# Fitting a minibinder to an anti-sigma factor antagonist

The surface covered by this 65-residue minibinder consisted of two helical stretches and a short loop, with hydrophobic side chains bordered by lysines and arginines. It belonged to an anti-sigma factor antagonist from the PVC group of bacteria.

Target sequence: MAEAVLTTQIENRDGVQVIHVSGPLDSMTHDRFKDLLDPLVNQSKMRIVLNCENLTYVNSKGLALLGRYQRISLQNLSFMGIAALNKRITKTIELLGMSKLVKLYPSVADAMQAATEQ

Starting binder: NSKENYSPEDIRESARILIEAFFPELPTEEEIEEFAKVRLKKLGFSKKTRKKIKKAMKELRREAQ

Structure prediction before any mutation:
Amino acid sequence: MAEAVLTTQIENRDGVQVIHVSGPLDSMTHDRFKDLLDPLVNQSKMRIVLNCENLTYVNSKGLALLGRYQRISLQNLSFMGIAALNKRITKTIELLGMSKLVKLYPSVADAMQAATEQ
Amino acid sequence: NSKENYSPEDIRESARILIEAFFPELPTEEEIEEFAKVRLKKLGFSKKTRKKIKKAMKELRREAQ
């Protein structure tokens, strides 16, 4: 029985919650991802970096969730950076004009630097 | 902005994403007008694109009623 599985691993690195995301963010995985991230994003003054180097796919519902989290983070005086998206996903975000909704970084290192400078 | 030549289907999809990202419940027509006037401009969408997105958001709202 094959399944498209989204997995996450969370570590604290220098006061930043680094979340390593693997697999697809789609309608089948959306609720699991949301249940994990909601408690973190709803806290104030959090520093979150999503390591997306192994994120294989994001549909429109997933993009909306990421955009919502970016906005909530700003309201909570928190940092949220989305790092290392592959070029296919990045192009989709650009084609939809949604790069205006999320804070993207080419690498985890770049996102970590931005998180600590805040 | 020539980089904002979005297809009608892409405009509709962007409108769906924006509704889900910014509104916990289906927005009223007045909320859509204000969103397009203020927030889409702050997000950096051109005037032409903001009008297209606003129209699509209203269409999506009507379909959901």
């Amino acid at each position: 029985m094959a399944e498209a599985v989204l997995t996450t691993q969370i570590e604290n690195r220098d006061g930043v919650q680094v979340i390593h995301v693997s697999g697809p963010l789609d309608s089948m995985t959306h609720d699991r991802f949301k249940d994990l991230l909601d408690p973190l994003v709803n806290q104030s003054k959090m520093r979150i970096v999503l390591n997306c180097e192994n994120l294989t796919y994001v549909n429109s519902k997933g993009l909306a969730l990421l955009g919502r989290y970016q906005r909530i983070s700003l309201q909570n005086l928190s940092f949220m950076g989305i790092a290392a998206l592959n070029k296919r996903i990045t192009k989709t975000i650009e084609l939809l004009g949604m790069s205006k909704l999320v804070k993207l970084y080419p690498s985890v290192a770049d996102a970590m630097q931005a998180a600590t400078e805040q | 902005n020539s980089k904002e030549n979005y297809s009608p289907e892409d405009i509709r999809e962007s409108a769906r994403i924006l509704i889900e990202a910014f509104f916990p419940e289906l927005p009223t027509e007045e909320e859509i007008e204000e969103f397009a006037k203020v927030r889409l401009k702050k997000l950096g969408f051109s005037k032409k694109t903001r009008k297209k997105i606003k129209k699509a958001m209203k269409e999506l709202r009507r379909e959901a009623q």

All structures and binding effects here were computed, and none was measured. Mutations were always in the binder, and each variant was compared with its parent, the best design up to that point.

## Helix 1 and the loops

After P24→E/F45→I, predicted affinity fell far below the parent's. Both were loop residues: P24 had grazed target R68, while F45 had rested on target G97 and K100. The variant could not be placed reliably, perhaps because branched isoleucine was a poor substitute for a flat ring.

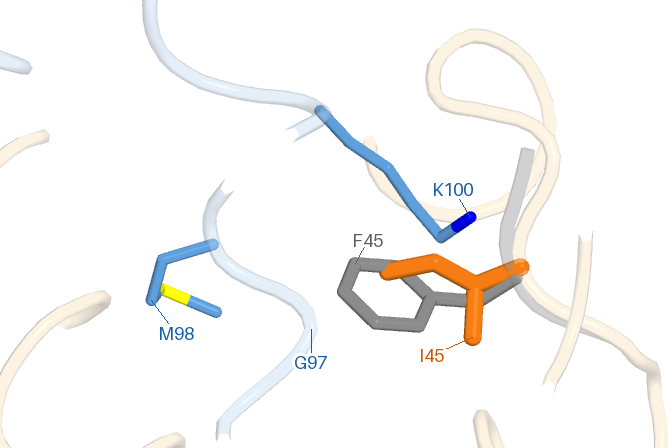
F45→I laid onto the parent's pose, with the old side chain gray, the new one orange, and target G97, M98 and K100 blue. Here and below, any dashes link polar atoms that lie close in one sampled model; only those that persist from model to model count as bonds in the text.

Predicted binding by I17→H/F22→R trailed the parent's badly. On helix 1, I17 had nestled among target S60, L63, A64 and M98, and F22 against target R71 and L101. No convincing complex formed, plausibly because polar groups replaced two hydrophobic ones and added positive charge near target R71.

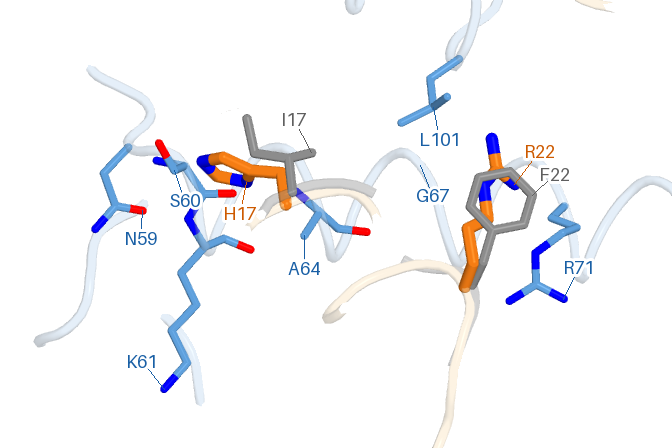
I17→H/F22→R on the parent's pose, near target S60, A64, R71 and L101.

Variant D10→N/E59→K behaved as a much improved binder in the model and became the parent. N10 on helix 1 touched target L96 just as aspartate had, while position 59 on helix 3 made no lasting contact either way. Elsewhere, binder G44 gained a backbone hydrogen bond to target K100. A neutral amide may be easier to bury against leucine than a carboxylate, though neither mutation was tested alone.

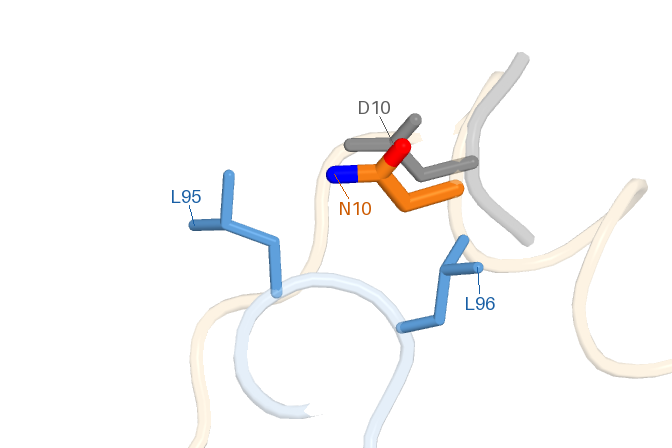
D10→N beside target L95 and L96.

## Helices 1 and 2 and their flanking loops

With N10→Q/R39→N/L43→Y, the modelled grip was far worse. Q10 traded contact with target L96 for a hydrogen bond to the target's L95 backbone. On helix 2, N39 lost a faint touch on target R71, and Y43 lay against target K100 and L101. However, target K100 lost its salt bridge to binder E4, its hydrogen bond to binder G44 and its contact with binder F45, which probably outweighed the gains.

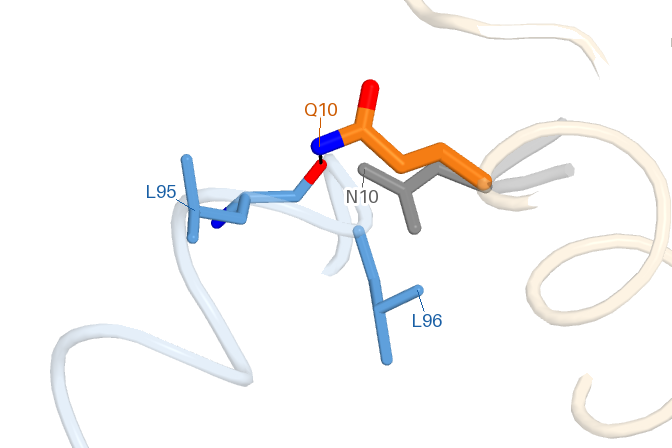
N10→Q beside target L95 and L96.

Next came S14→F/I17→Y/F45→A; binding dropped steeply, per the model. On helix 1, S14 had hydrogen-bonded to the backbone of target L96, which a phenylalanine side chain cannot do. Two new rings may also have crowded the helix face while alanine removed packing in the loop. No dependable pose emerged.

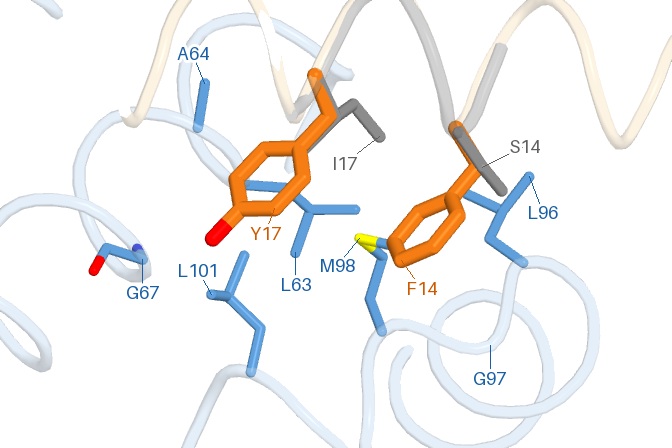
S14→F/I17→Y on the parent's pose, near target L63, A64, L96 and M98.

Per the model, N10→I/E20→F/L43→N probably impaired recognition severely. In the parent, N10 had touched target L96 and L43 had brushed target K100, while E20 on helix 1 lay on target A64 and hydrogen-bonded through its backbone to target R68. Removing an acid near this basic rim may have hurt, but the variant's placement was too uncertain to tell.

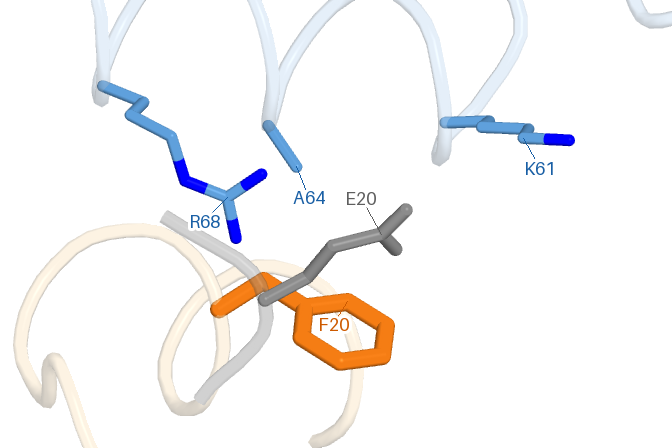
E20→F near target K61, A64 and R68.

After E4→S/F45→N, the binder showed a large loss in predicted affinity and had no settled pose. Both loop residues had engaged target K100, E4 by a salt bridge and F45 by packing. Short, neutral, polar replacements would be expected to do neither job well.

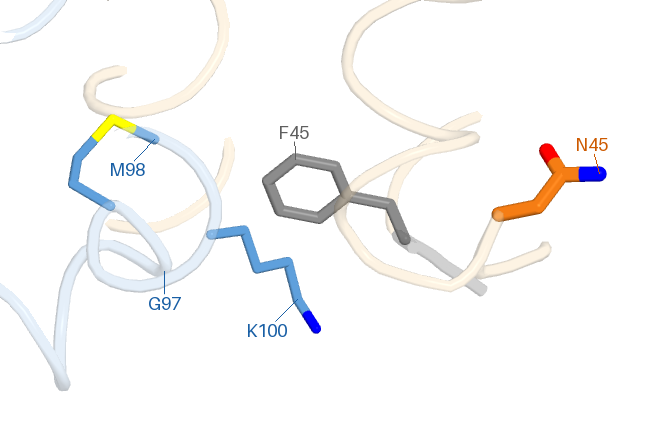
F45→N on the parent's pose, near target G97, M98 and K100.

Computed binding by Y6→R/L43→R fell far short of the parent's. Y6, in the N-terminal loop, had covered target L95 and G97, whereas R6 found no stable partner. R43 touched target L101 and hydrogen-bonded to the target's K100 backbone, but binder G44 lost its bond to that lysine. New contacts from binder N5 to target L95 and binder F45 to target M98 apparently did not compensate.

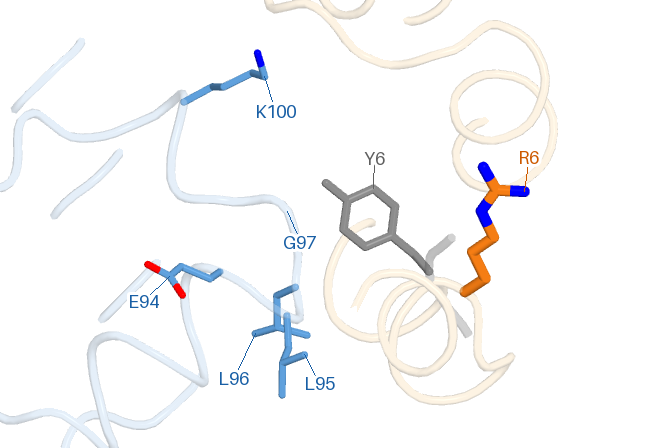
Y6→R near target L95, L96 and G97.

## The face of helix 1 and its borders

Variant Y6→E/I17→N/A21→R was modelled as a badly compromised binder, with no trustworthy pose. A21 on helix 1 had sat against target A64, its backbone hydrogen-bonded to target R71. Arginine there likely brought crowding and repulsion, while the other two mutations swapped packing side chains for polar ones.

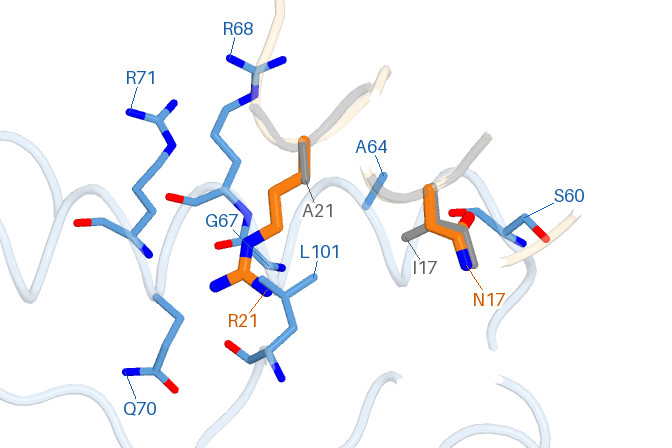
I17→N/A21→R on the parent's pose, near target A64, G67, R68 and R71.

With E13→I/R39→W/K52→E, the binder was predicted to grip better, and all three mutations were carried forward. On helix 1, I13 gave up glutamate's hydrogen bond and packing with target S60 but stayed on target L96, arguably a better match for a hydrophobic side chain. W39 lost arginine's slight touch on target R71, position 52 on helix 3 remained out of contact, and binder E20 lost its backbone bond to target R68. The contacts alone did not explain the gain.

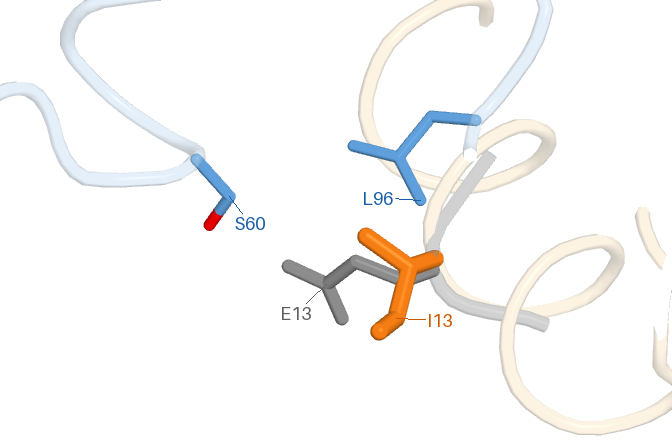
E13→I beside target S60 and L96.

Y6→F/S7→T/V38→T followed; binding dropped, per the model. Y6 in this parent spanned target L95, L96 and G97, but F6 reached only the last two. Positions 7 (loop) and 38 (helix 2) had no persistent contacts before or after, making the missing hydroxyl a reasonable but unproven suspect.

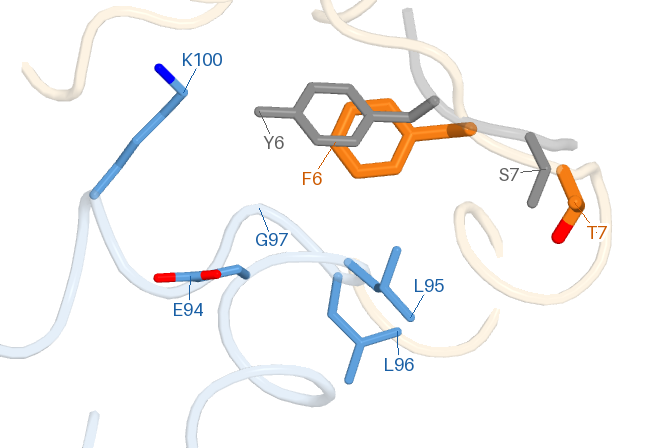
Y6→F/S7→T near target L95, L96 and G97.

According to the model, I13→L/F22→E/L43→Q probably damaged recognition heavily. L13 still met target L96, but E22 lost target R71 despite their opposite charges, and Q43 lost target L101. The binder shifted, restoring the bond from its E20 backbone to target R68 while Y6 came off the target's L95–G97 stretch. Hydrophobic residues at 22 and 43 may have helped set its orientation.

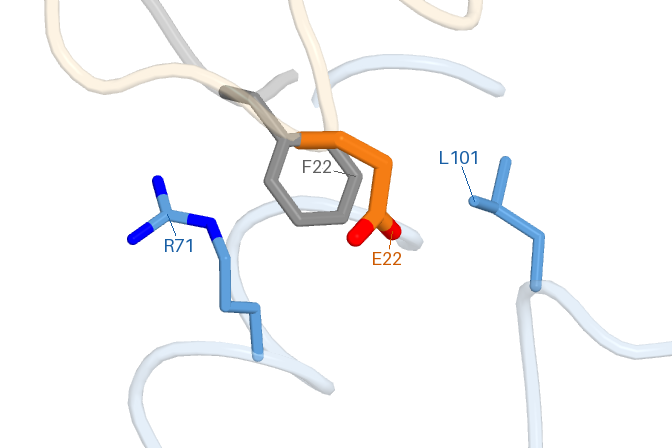
F22→E near target R71 and L101.

## Around target G97 and M98

After Y6→R/S14→N/L18→K, predicted affinity plunged and no clear binding mode remained. L18 on helix 1 had leaned on target M98, an unwelcoming neighbour for a charge. The variant also replaced the ring covering target L95–G97 and the serine bonded to the target's L96 backbone, so blame could not be assigned.

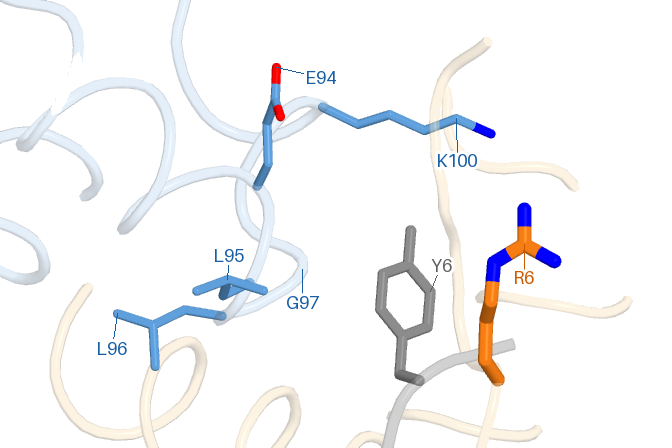
Y6→R with target E94, L95, L96, G97 and K100.

Modelled binding by N10→S/L18→F/G44→P lagged far behind the parent's, without a reliable pose. N10 and L18 had touched target L96 and M98, respectively, and the backbone of G44 had bonded to target K100. Glycine permits loop conformations that proline forbids, so that loop may have been distorted.

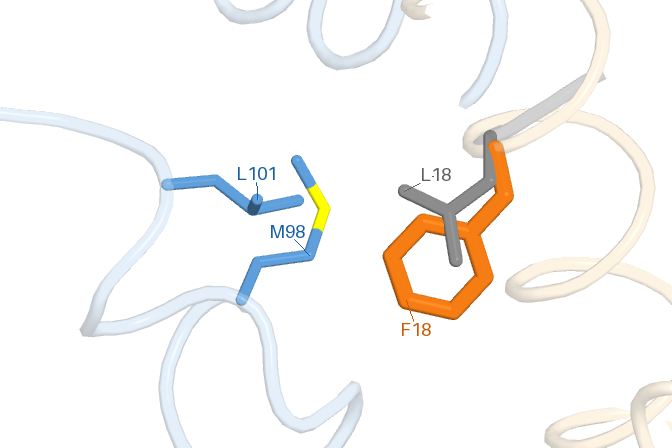
L18→F near target M98 and L101.

Variant R12→V/L18→F/F45→Y behaved as a weaker binder in the prediction. Position 12 on helix 1 stayed out of contact, F18 still met target M98, and Y45 kept its packing while adding a hydrogen bond to the backbone of target G97. Nothing in these contacts accounted for the loss.

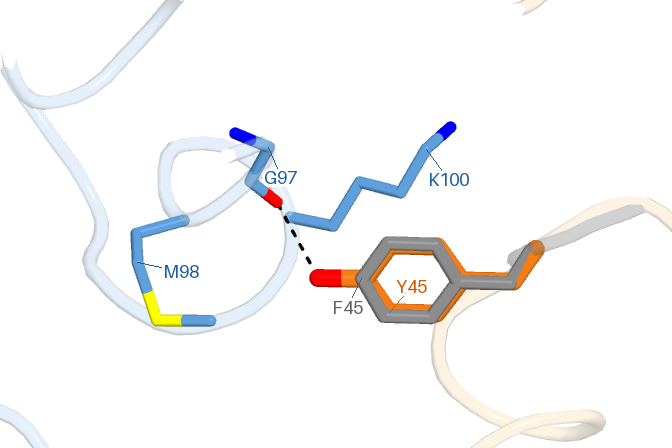
F45→Y beside target G97, M98 and K100.

With Y6→H/I17→W/W39→S, the computed grip was much worse and the pose uncertain. W39 had held no steady contact, which pointed toward the other two sites. Tryptophan may have been too large for the space I17 filled among target L63, A64 and M98, and histidine offered less surface than tyrosine to target L95–G97.

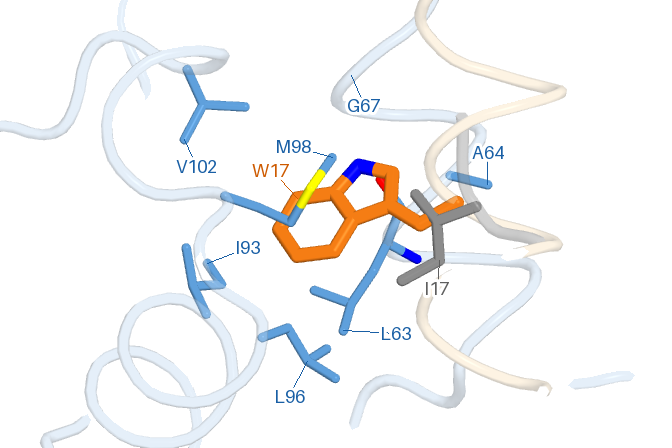
I17→W near target L63, A64, L96 and M98.

Then came Y6→W/L43→I; binding fell sharply, per the model. W6 retained target L96 and G97 but missed L95. Whereas L43 had rested on target K100 and L101, I43 only skimmed target G97 and K100, and binder F45 lost that lysine too. Binder E20 regained its backbone bond to target R68. Both replacements were hydrophobic, suggesting that shape mattered as well.

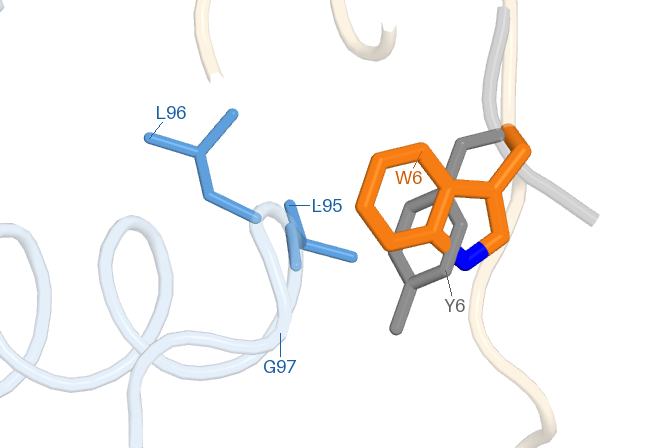
Y6→W near target L95, L96 and G97, with the parent laid onto the variant's pose.

## The C-terminal half of helix 1

Per the model, I19→L/K59→E probably left recognition intact, and the parent was retained. Neither position 19 on helix 1 nor 59 on helix 3 engaged the target before or after. Restoring E59 at no apparent cost hinted that D10→N had driven the earlier gain, although the background now differed.

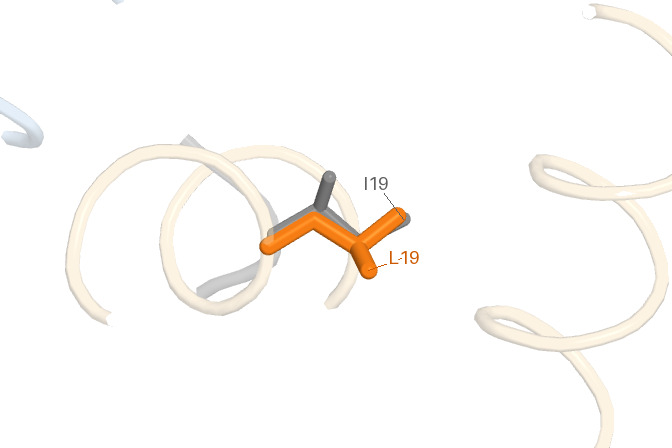
I19→L, with no target residue close enough to draw.

After Y6→L/I17→V/A21→W, the binder suffered a large predicted loss in affinity and could not be positioned with confidence. A21 had fitted closely against target G67 and R68, probably leaving little room for tryptophan. The smaller residues at 6 and 17 may also have thinned the packing on target L95–G97 and around target L63 and M98.

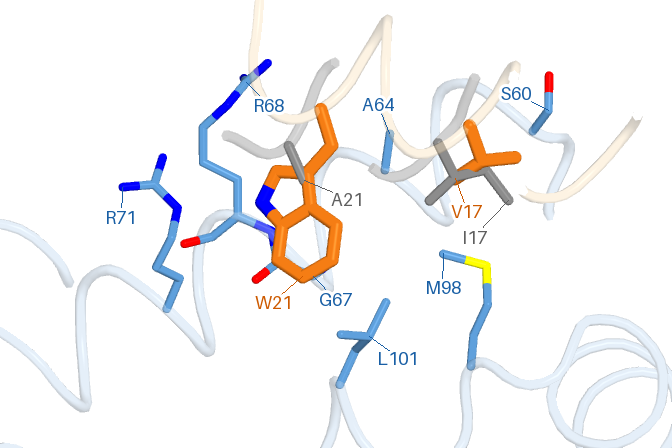
I17→V/A21→W near target A64, G67, R68, R71 and M98.

## The whole interface

The best design carried D10→N/E13→I/R39→W/K52→E/E59→K and was predicted to bind far better than the start, with a confidently modelled interface.

Final binder: NSKENYSPENIRISARILIEAFFPELPTEEEIEEFAKVWLKKLGFSKKTRKEIKKAMKKLRREAQ

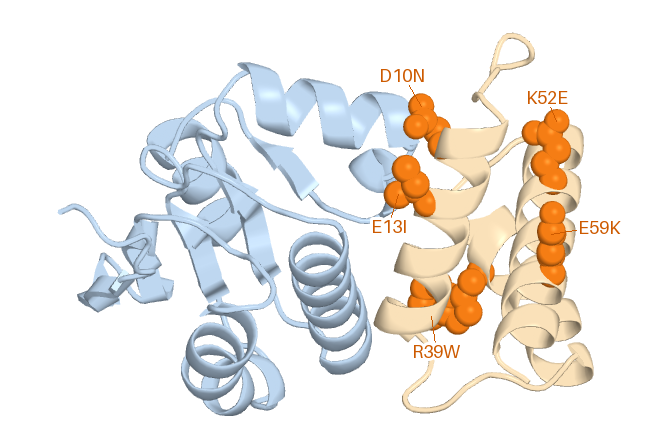
The final complex, with the target pale blue, the binder pale orange and side chains that differ from the start as orange spheres.

The predictions favored a largely hydrophobic face on binder helix 1: I17 among target L63, A64 and M98, L18 on target M98, a small A21 against target G67 and R68, and F22 on target R71 and L101. Around target L96 they favored uncharged N10 and I13, with S14 bonding to the target backbone. At the borders, they preferred Y6 across target L95–G97, and a cluster around target K100 made of acidic E4, aliphatic L43, flexible G44 and aromatic F45.

Because mutations always came in groups, these preferences remained inferences. The predictions argued against polar or bulky residues at binder position 17 (even the valine variant fared poorly), large ones at 14 and 21, charges at 18 and 22, and replacing Y6, L43, G44 or F45. They also disfavored gaining a new hydrogen bond at the expense of the existing contacts around target K100.